# Sequence changes in a minibinder against choline dehydrogenase

Target, choline dehydrogenase from Pseudomonadota (possibly a single domain): MRCMGMKWIPLAALLLSGCAVPVASPSPVASCPVGDPAVTAQLLFGRSIKGGGRVSDAAWRDFLARSVTPRFPDGLTVLNGYGQWRENGTDRVVREDSTLVEIVTDGTPETLAKLQAIRDAYRTAFQQDSVGLVLNESCASF

Starting minibinder, 63 residues: QVRYVISDSDDNKLRALIELMKEYEKNKGNKEKRKKIKKEMEELVKDNRALQAYFQMFLRRMQ

Folding the sequences together gives this model.
């Protein structure tokens, strides 16, 4: 399996072809010089819980095993990190531990539905407002 | 490159877009129905640059 066969800006408004040919980005990947067309998905999970506390490593591993791996059994990469950003309208920097899950996918609507289901499950289980999702067109070889 | 972060207010739009994309796939060969579905997707995403970008990528890949 390749996950899939399959993938961003403001941009420049030179084109209204939606996600295909925005002024600010290069031509879409129409063919791959190496590998197959894919959509690389990045899920960004905050480890701070609304109201206090954190998602423990044990709780995270359980979530990964129950909610993520069954939807994407062919492979994924987990990276633990640290996120920060300027709080809108202030000089304050907000910081939290975070976990990134990267999945090379085929970019189909079924794949996007699986990603959304993972986001819903995490928000419910750990009282989160959001789970980040970044999609990029890519060429993948395994 | 398509990048977006989905807020809670965009979840319903994303769910609706996913369902329309599935209907678009199902109607390969039915030009009139695909045209109608495409217009619905365009209207759904018109005010969200990230969803617009993903929608156009989807259309390219359905060629």
């Amino acid at each position: 399996m390749r996950c899939m066969g399959m993938k961003w800006i403001p941009l420049a408004a030179l084109l209204l072809s939606g996600c295909a040919v925005p002024v600010a980005s290069p031509s879409p990947v129409a063919s791959c010089p190496v590998g197959d067309p894919a959509v690389t998905a990045q899920l960004l999970f905050g480890r701070s819980i609304k109201g206090g506390g954190r998602v423990s490593d044990a709780a995270w591993r359980d979530f990964l095993a129950r909610s993520v791996t069954p939807r994407f059994p062919d492979g994924l990469t987990v990276l633990n990190g640290y996120g920060q950003w300027r709080e809108n309208g202030t000089d304050r920097v907000v910081r939290e531990d975070s976990t990134l899950v990267e999945i090379v996918t085929d970019g189909t609507p079924e794949t996007l539905a699986k990603l959304q289901a993972i986001r819903d499950a995490y928000r419910t289980a750990f009282q989160q407002d959001s789970v980040g999702l970044v999609l990029n067109e890519s060429c993948a070889s395994f | 490159q398509v990048r977006y972060v989905i807020s809670d207010s965009d979840d319903n739009k994303l769910r609706a877009l996913i369902e329309l994309m599935k209907e678009y796939e199902k109607n390969k060969g039915n030009k009139e129905k695909r045209k109608k579905i495409k217009k619905e997707m365009e209207e759904l995403v018109k005010d969200n640059r990230a969803l617009q970008a993903y929608f156009q990528m989807f259309l390219r890949r359905m060629q």

The target site comprised a helical face spanning Pro109 to Arg123, strand segments around Val39 and Leu133 to Glu137, and nearby loops. The starting binder laid its first helix against the helical face, with hydrophobic residues near the target's Pro109 and Leu112 and charged ones near Asp120 and Arg123. Its N-terminal segment ran by the target's Val134, and its third helix reached Val39, Leu135 and Glu137.

All structures and binding outcomes described here were computed, not measured. Each variant was made from, and compared with, the best design so far, called the incumbent.

## R15K

R15K left predicted binding essentially unchanged and was not kept. Arg15, in the binder's first helix, had formed a salt bridge with the target's Asp120 while lying near the like-charged Arg123. Lysine preserved the bridge, packed against Gln116 and avoided Arg123, suggesting that either positive side chain could serve.

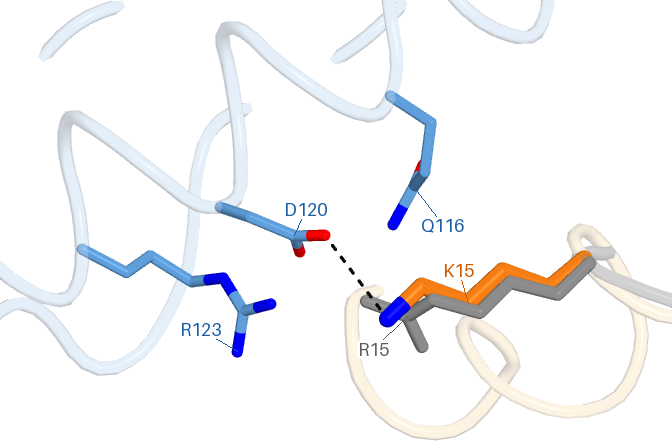
R15K, with the old side chain in gray, the new one in orange, and target Gln116, Asp120 and Arg123 in blue. In every panel, a dashed line is a polar contact in that particular model; the description keeps to bonds found in a majority of the models.

## Q1L

The calculation was indifferent to Q1L, and the incumbent stood. The binder's terminal glutamine had only grazed the target's Asn136. Leucine packed against it, but this contact at the end of the chain apparently added little.

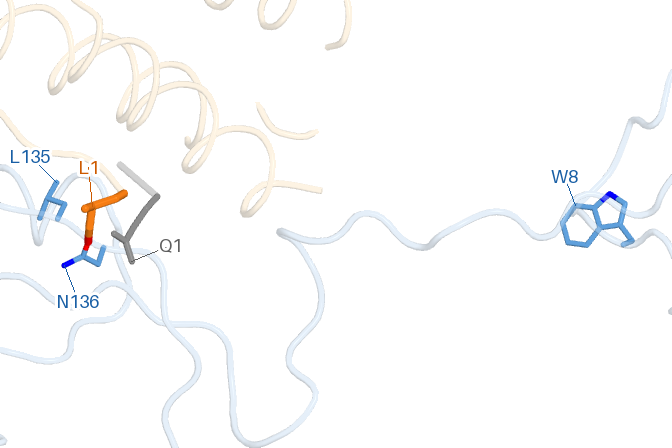
Q1L beside target Trp8, Leu135 and Asn136.

## K22Y

With K22Y, predicted binding was weaker, and the change was discarded. Lys22, in the binder's first helix, had rested against the target's Pro109. The variant yielded no reliable pose, so its contacts could not explain the loss. A rigid aromatic ring may have fitted less easily than a flexible chain.

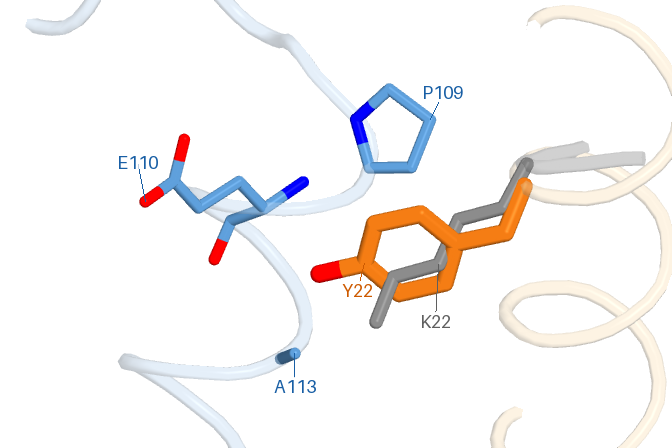
K22Y near target Pro109, Glu110 and Ala113.

## Q1N

Q1N was neither favored nor disfavored by the calculation and was dropped. The shorter asparagine lost the binder's faint touch on target Asn136, and the pose shifted. Together with Q1L, this suggested that the first position mattered little.

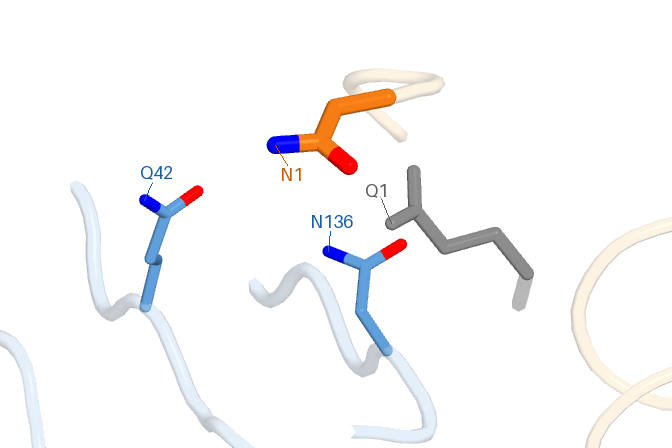
Q1N near target Gln42 and Asn136, with the old binder superposed on the new pose.

## V5Q

Predicted binding stayed level with V5Q, which was not retained. Val5, in the binder's strand, had brushed the target's Gly132 and Leu133. The polar glutamine made no persistent contact in a shifted pose, but there had been little packing to lose.

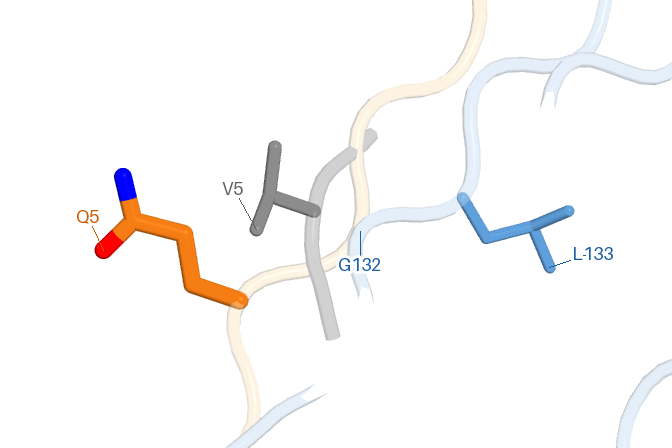
V5Q alongside target Gly132 and Leu133.

## I6E

The I6E variant was predicted to bind about as tightly as the incumbent and did not replace it. The backbone of the binder's Ile6 had hydrogen-bonded to target Arg119. Glutamate, despite its complementary charge, scarcely reached that arginine. The pose moved and binder Arg61 came to rest on target Val39, possibly offsetting the lost bond.

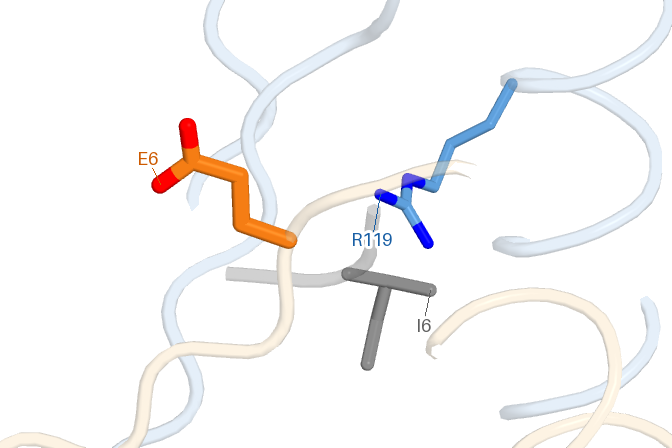
I6E next to target Arg119.

## M21H/R60K

M21H/R60K was strongly disfavored by the calculation and was rejected. In the incumbent, binder Met21 packed against target Pro109, and binder Arg60 formed a salt bridge with target Glu137. The variant could not be placed with confidence. Histidine is more polar and rigid than methionine, and lysine offers fewer hydrogen-bond donors than arginine, so either change, or both, could have been responsible.

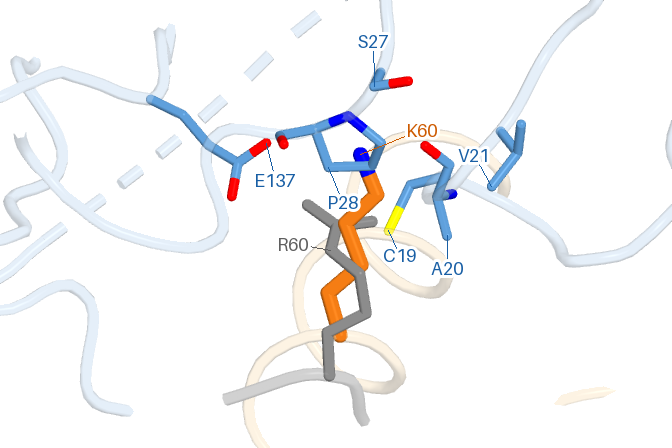
R60K near target Cys19, Ser27, Pro28 and Glu137, with the variant superposed on the earlier design's pose.

## Q52R

Q52R made no appreciable difference to predicted binding and was set aside. Neither glutamine nor arginine at this position in the binder's third helix kept in contact with the target, so the added charge had no evident partner.

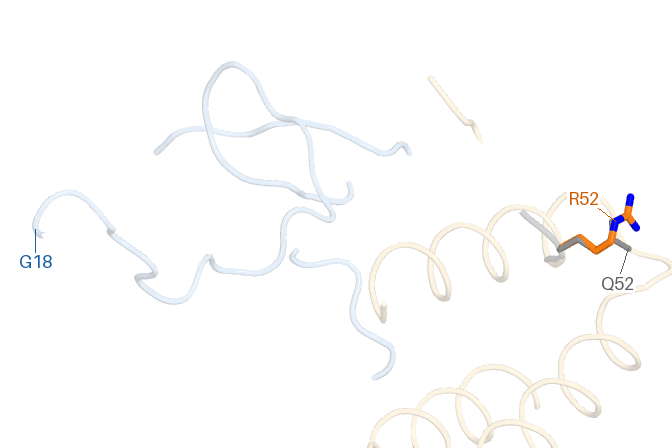
Q52R with target Gly18.

## Y4L

For Y4L, predicted binding was comparable to the incumbent's, and the starting design remained in place. Tyr4, in the binder's strand, had lightly contacted target Leu133 and Val134. In a shifted pose, leucine packed against Leu135 and hydrogen-bonded to it, backbone to backbone. Binder Asp8 also gained a salt bridge with target Arg123, while binder Tyr54 lost its hydrogen bond to target Gly107. The rearrangement brought no net gain.

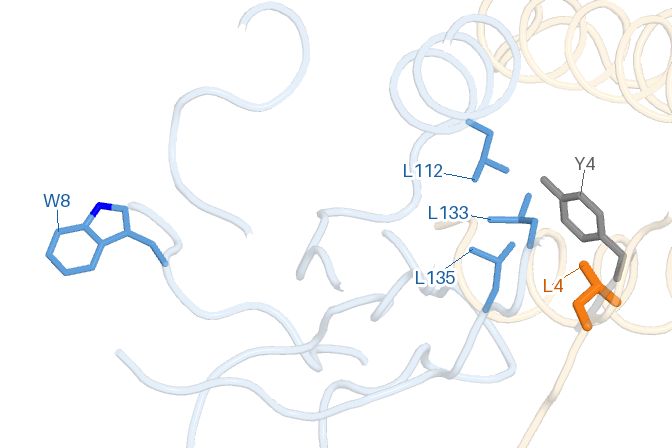
Y4L among target Trp8, Leu112, Leu133 and Leu135.

## V2I

V2I had a negligible effect on predicted binding and was not carried forward. Binder Val2 had skimmed the target's Leu135 and Asn136. The larger isoleucine also approached Glu137, but all these contacts remained marginal.

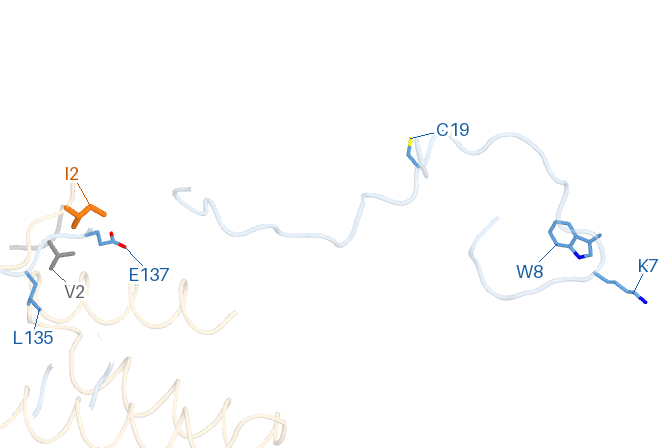
V2I near target Lys7, Trp8, Leu135 and Glu137.

## Y54L

The Y54L variant was predicted to bind more tightly and became the incumbent. Tyr54, in the binder's third helix, had hydrogen-bonded to the backbone of target Gly107 and packed against Leu112 and Leu135. Leucine kept only the Leu112 contact, so the gain did not come from any new interaction of its own.

The pose shifted, however, and binder Tyr4 now paired with the backbone of target Leu135. The smaller side chain may have let the binder settle better against the target strand, although similar pairing had not sufficed in Y4L. Binder Asp8 also escaped the like charge of target Asp129, but so it had in several neutral variants.

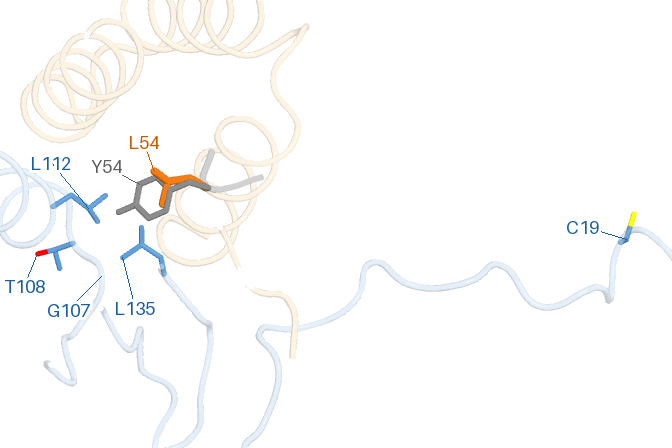
Y54L beside target Gly107, Thr108, Leu112 and Leu135.

## Y4Q/D8S

Y4Q/D8S left predicted binding much as it was, and neither change was adopted. Binder Tyr4 had paired with and packed against target Leu135 and hydrogen-bonded to Glu137, whereas glutamine only brushed Leu133 and Val134. In the binder's loop, Ser8 kept aspartate's contact with target Ser130 and added a hydrogen bond to the Asp129 backbone. Loss and gain may have cancelled, but the changes were not tested separately.

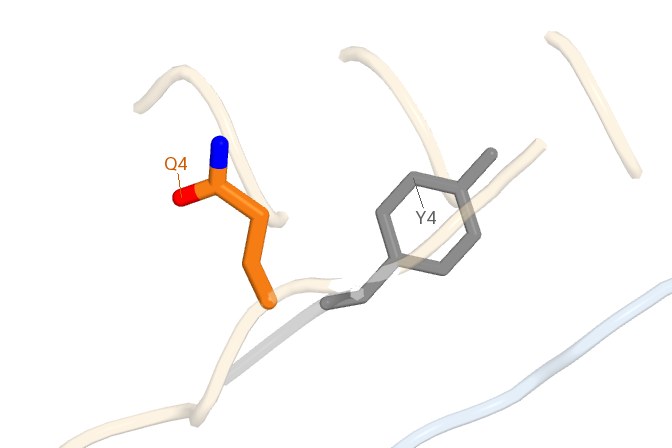
Y4Q, with the old binder superposed on the new pose and no target residue close enough to draw.

## Y4I

Predicted binding was stronger with Y4I, which joined Y54L in the incumbent. Isoleucine retained the binder's backbone hydrogen bond to target Leu135 but gave up tyrosine's side-chain contacts with Leu135 and Glu137. The contacts alone therefore did not explain the gain. Isoleucine is β-branched and favors an extended backbone, so it may have steadied the binder's strand. Leucine and glutamine lack that branching and had brought no gain, though in different sequence backgrounds.

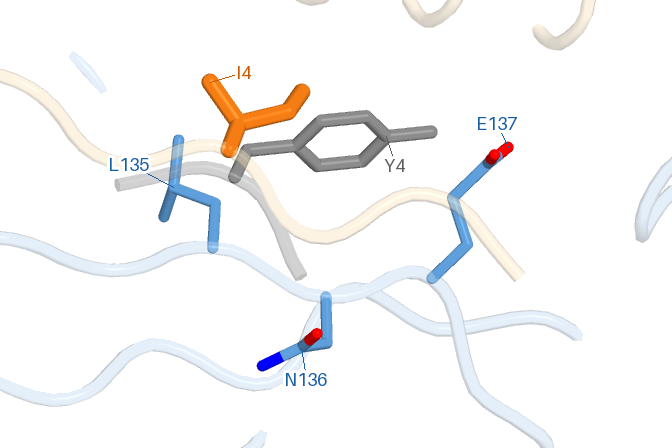
Y4I along target Leu135, Asn136 and Glu137.

## K22M

The calculation treated K22M as roughly equivalent to the incumbent, so the binder kept Lys22. Methionine preserved the packing against target Pro109 and extended it to Glu110. Given the earlier result with tyrosine, this position appeared to need a flexible, unbranched chain more than a positive charge.

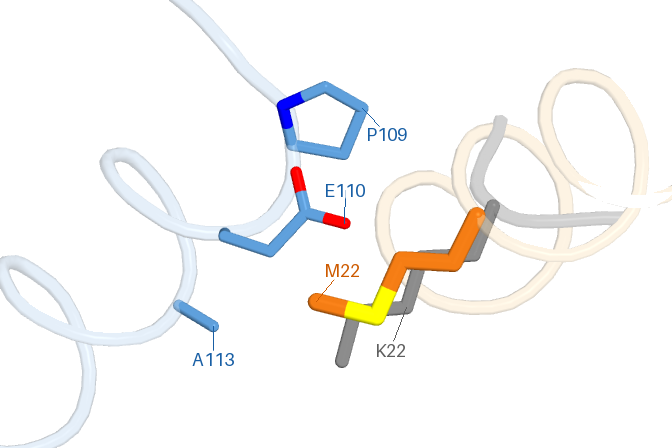
K22M against target Pro109, Glu110 and Ala113.

## V2Q/L14F

V2Q/L14F was favored by the calculation, and both changes entered the incumbent. Binder Gln2, like valine before it, made only glancing contact with target Leu135 and Asn136. In the binder's first helix, Leu14 had by now been just within reach of target Gln116 and Arg119, whereas phenylalanine packed against Gln116 and Leu133. The backbone of binder Ile6 also regained its hydrogen bond to Arg119. The ring plausibly filled space between the target's helix and strand, but neither change was tested alone.

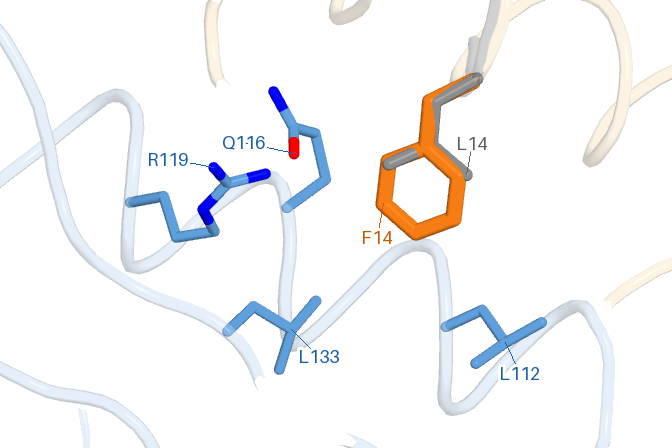
L14F among target Leu112, Gln116, Arg119 and Leu133.

## V5I

With V5I, predicted binding was effectively the same, and the incumbent was retained. Binder Val5 had lain loosely against target Leu133 and Val134, and isoleucine packed more closely on Val134. As with V5Q, the side chain here seemed to have little influence.

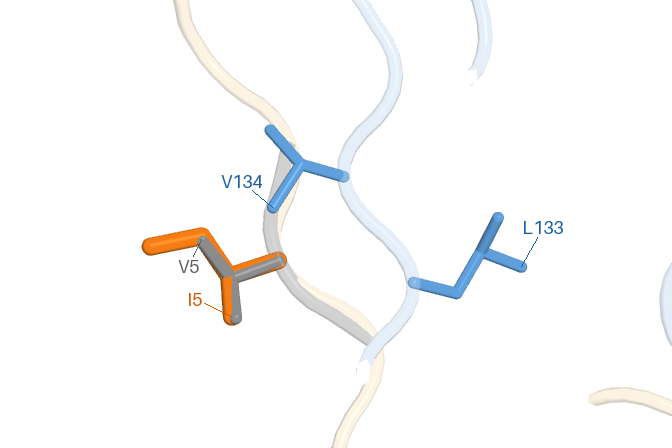
V5I beside target Leu133 and Val134.

## The resulting design

The best design carried V2Q/Y4I/L14F/Y54L. It was predicted to bind far more tightly than the starting design, and its interface was modelled with confidence.

Final sequence: QQRIVISDSDDNKFRALIELMKEYEKNKGNKEKRKKIKKEMEELVKDNRALQALFQMFLRRMQ

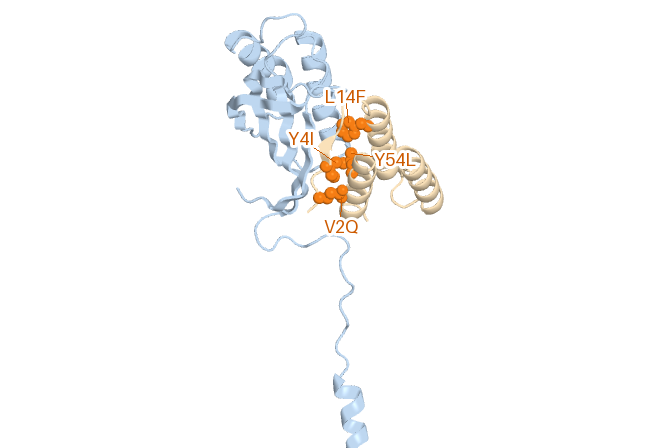
The whole final complex, with the target in pale blue, the binder in pale orange and side chains differing from the start as orange spheres.

## What the predictions favor at this site

The predictions favored a binder strand paired with the target's strand, through backbone hydrogen bonds from Ile4 to Leu135 and from Ile6 to Leu133. The preferred combination was a β-branched hydrophobic residue at binder position 4 and leucine rather than tyrosine at 54, against target Leu112. Phenylalanine at 14, spanning target Gln116 and Leu133, was favored in company with Gln2.

Binder Ile18, Met21, Lys22 and Phe58 supplied nonpolar packing around target Pro109, while binder Met57 and Arg61 covered Val39. Charged contacts completed the modelled interface: binder Asp8 and Asp11 engaged target Arg119 and Arg123, a positive residue at 15 met Asp120, and Arg60 met Glu137. Several of these positions were never varied, so their roles rested on the structures alone.

The changes to avoid were tyrosine at binder position 22 and the M21H/R60K pair. Single changes at binder positions 1, 2, 5 and 52 offered little, and extra side-chain contacts did not reliably mean stronger predicted binding.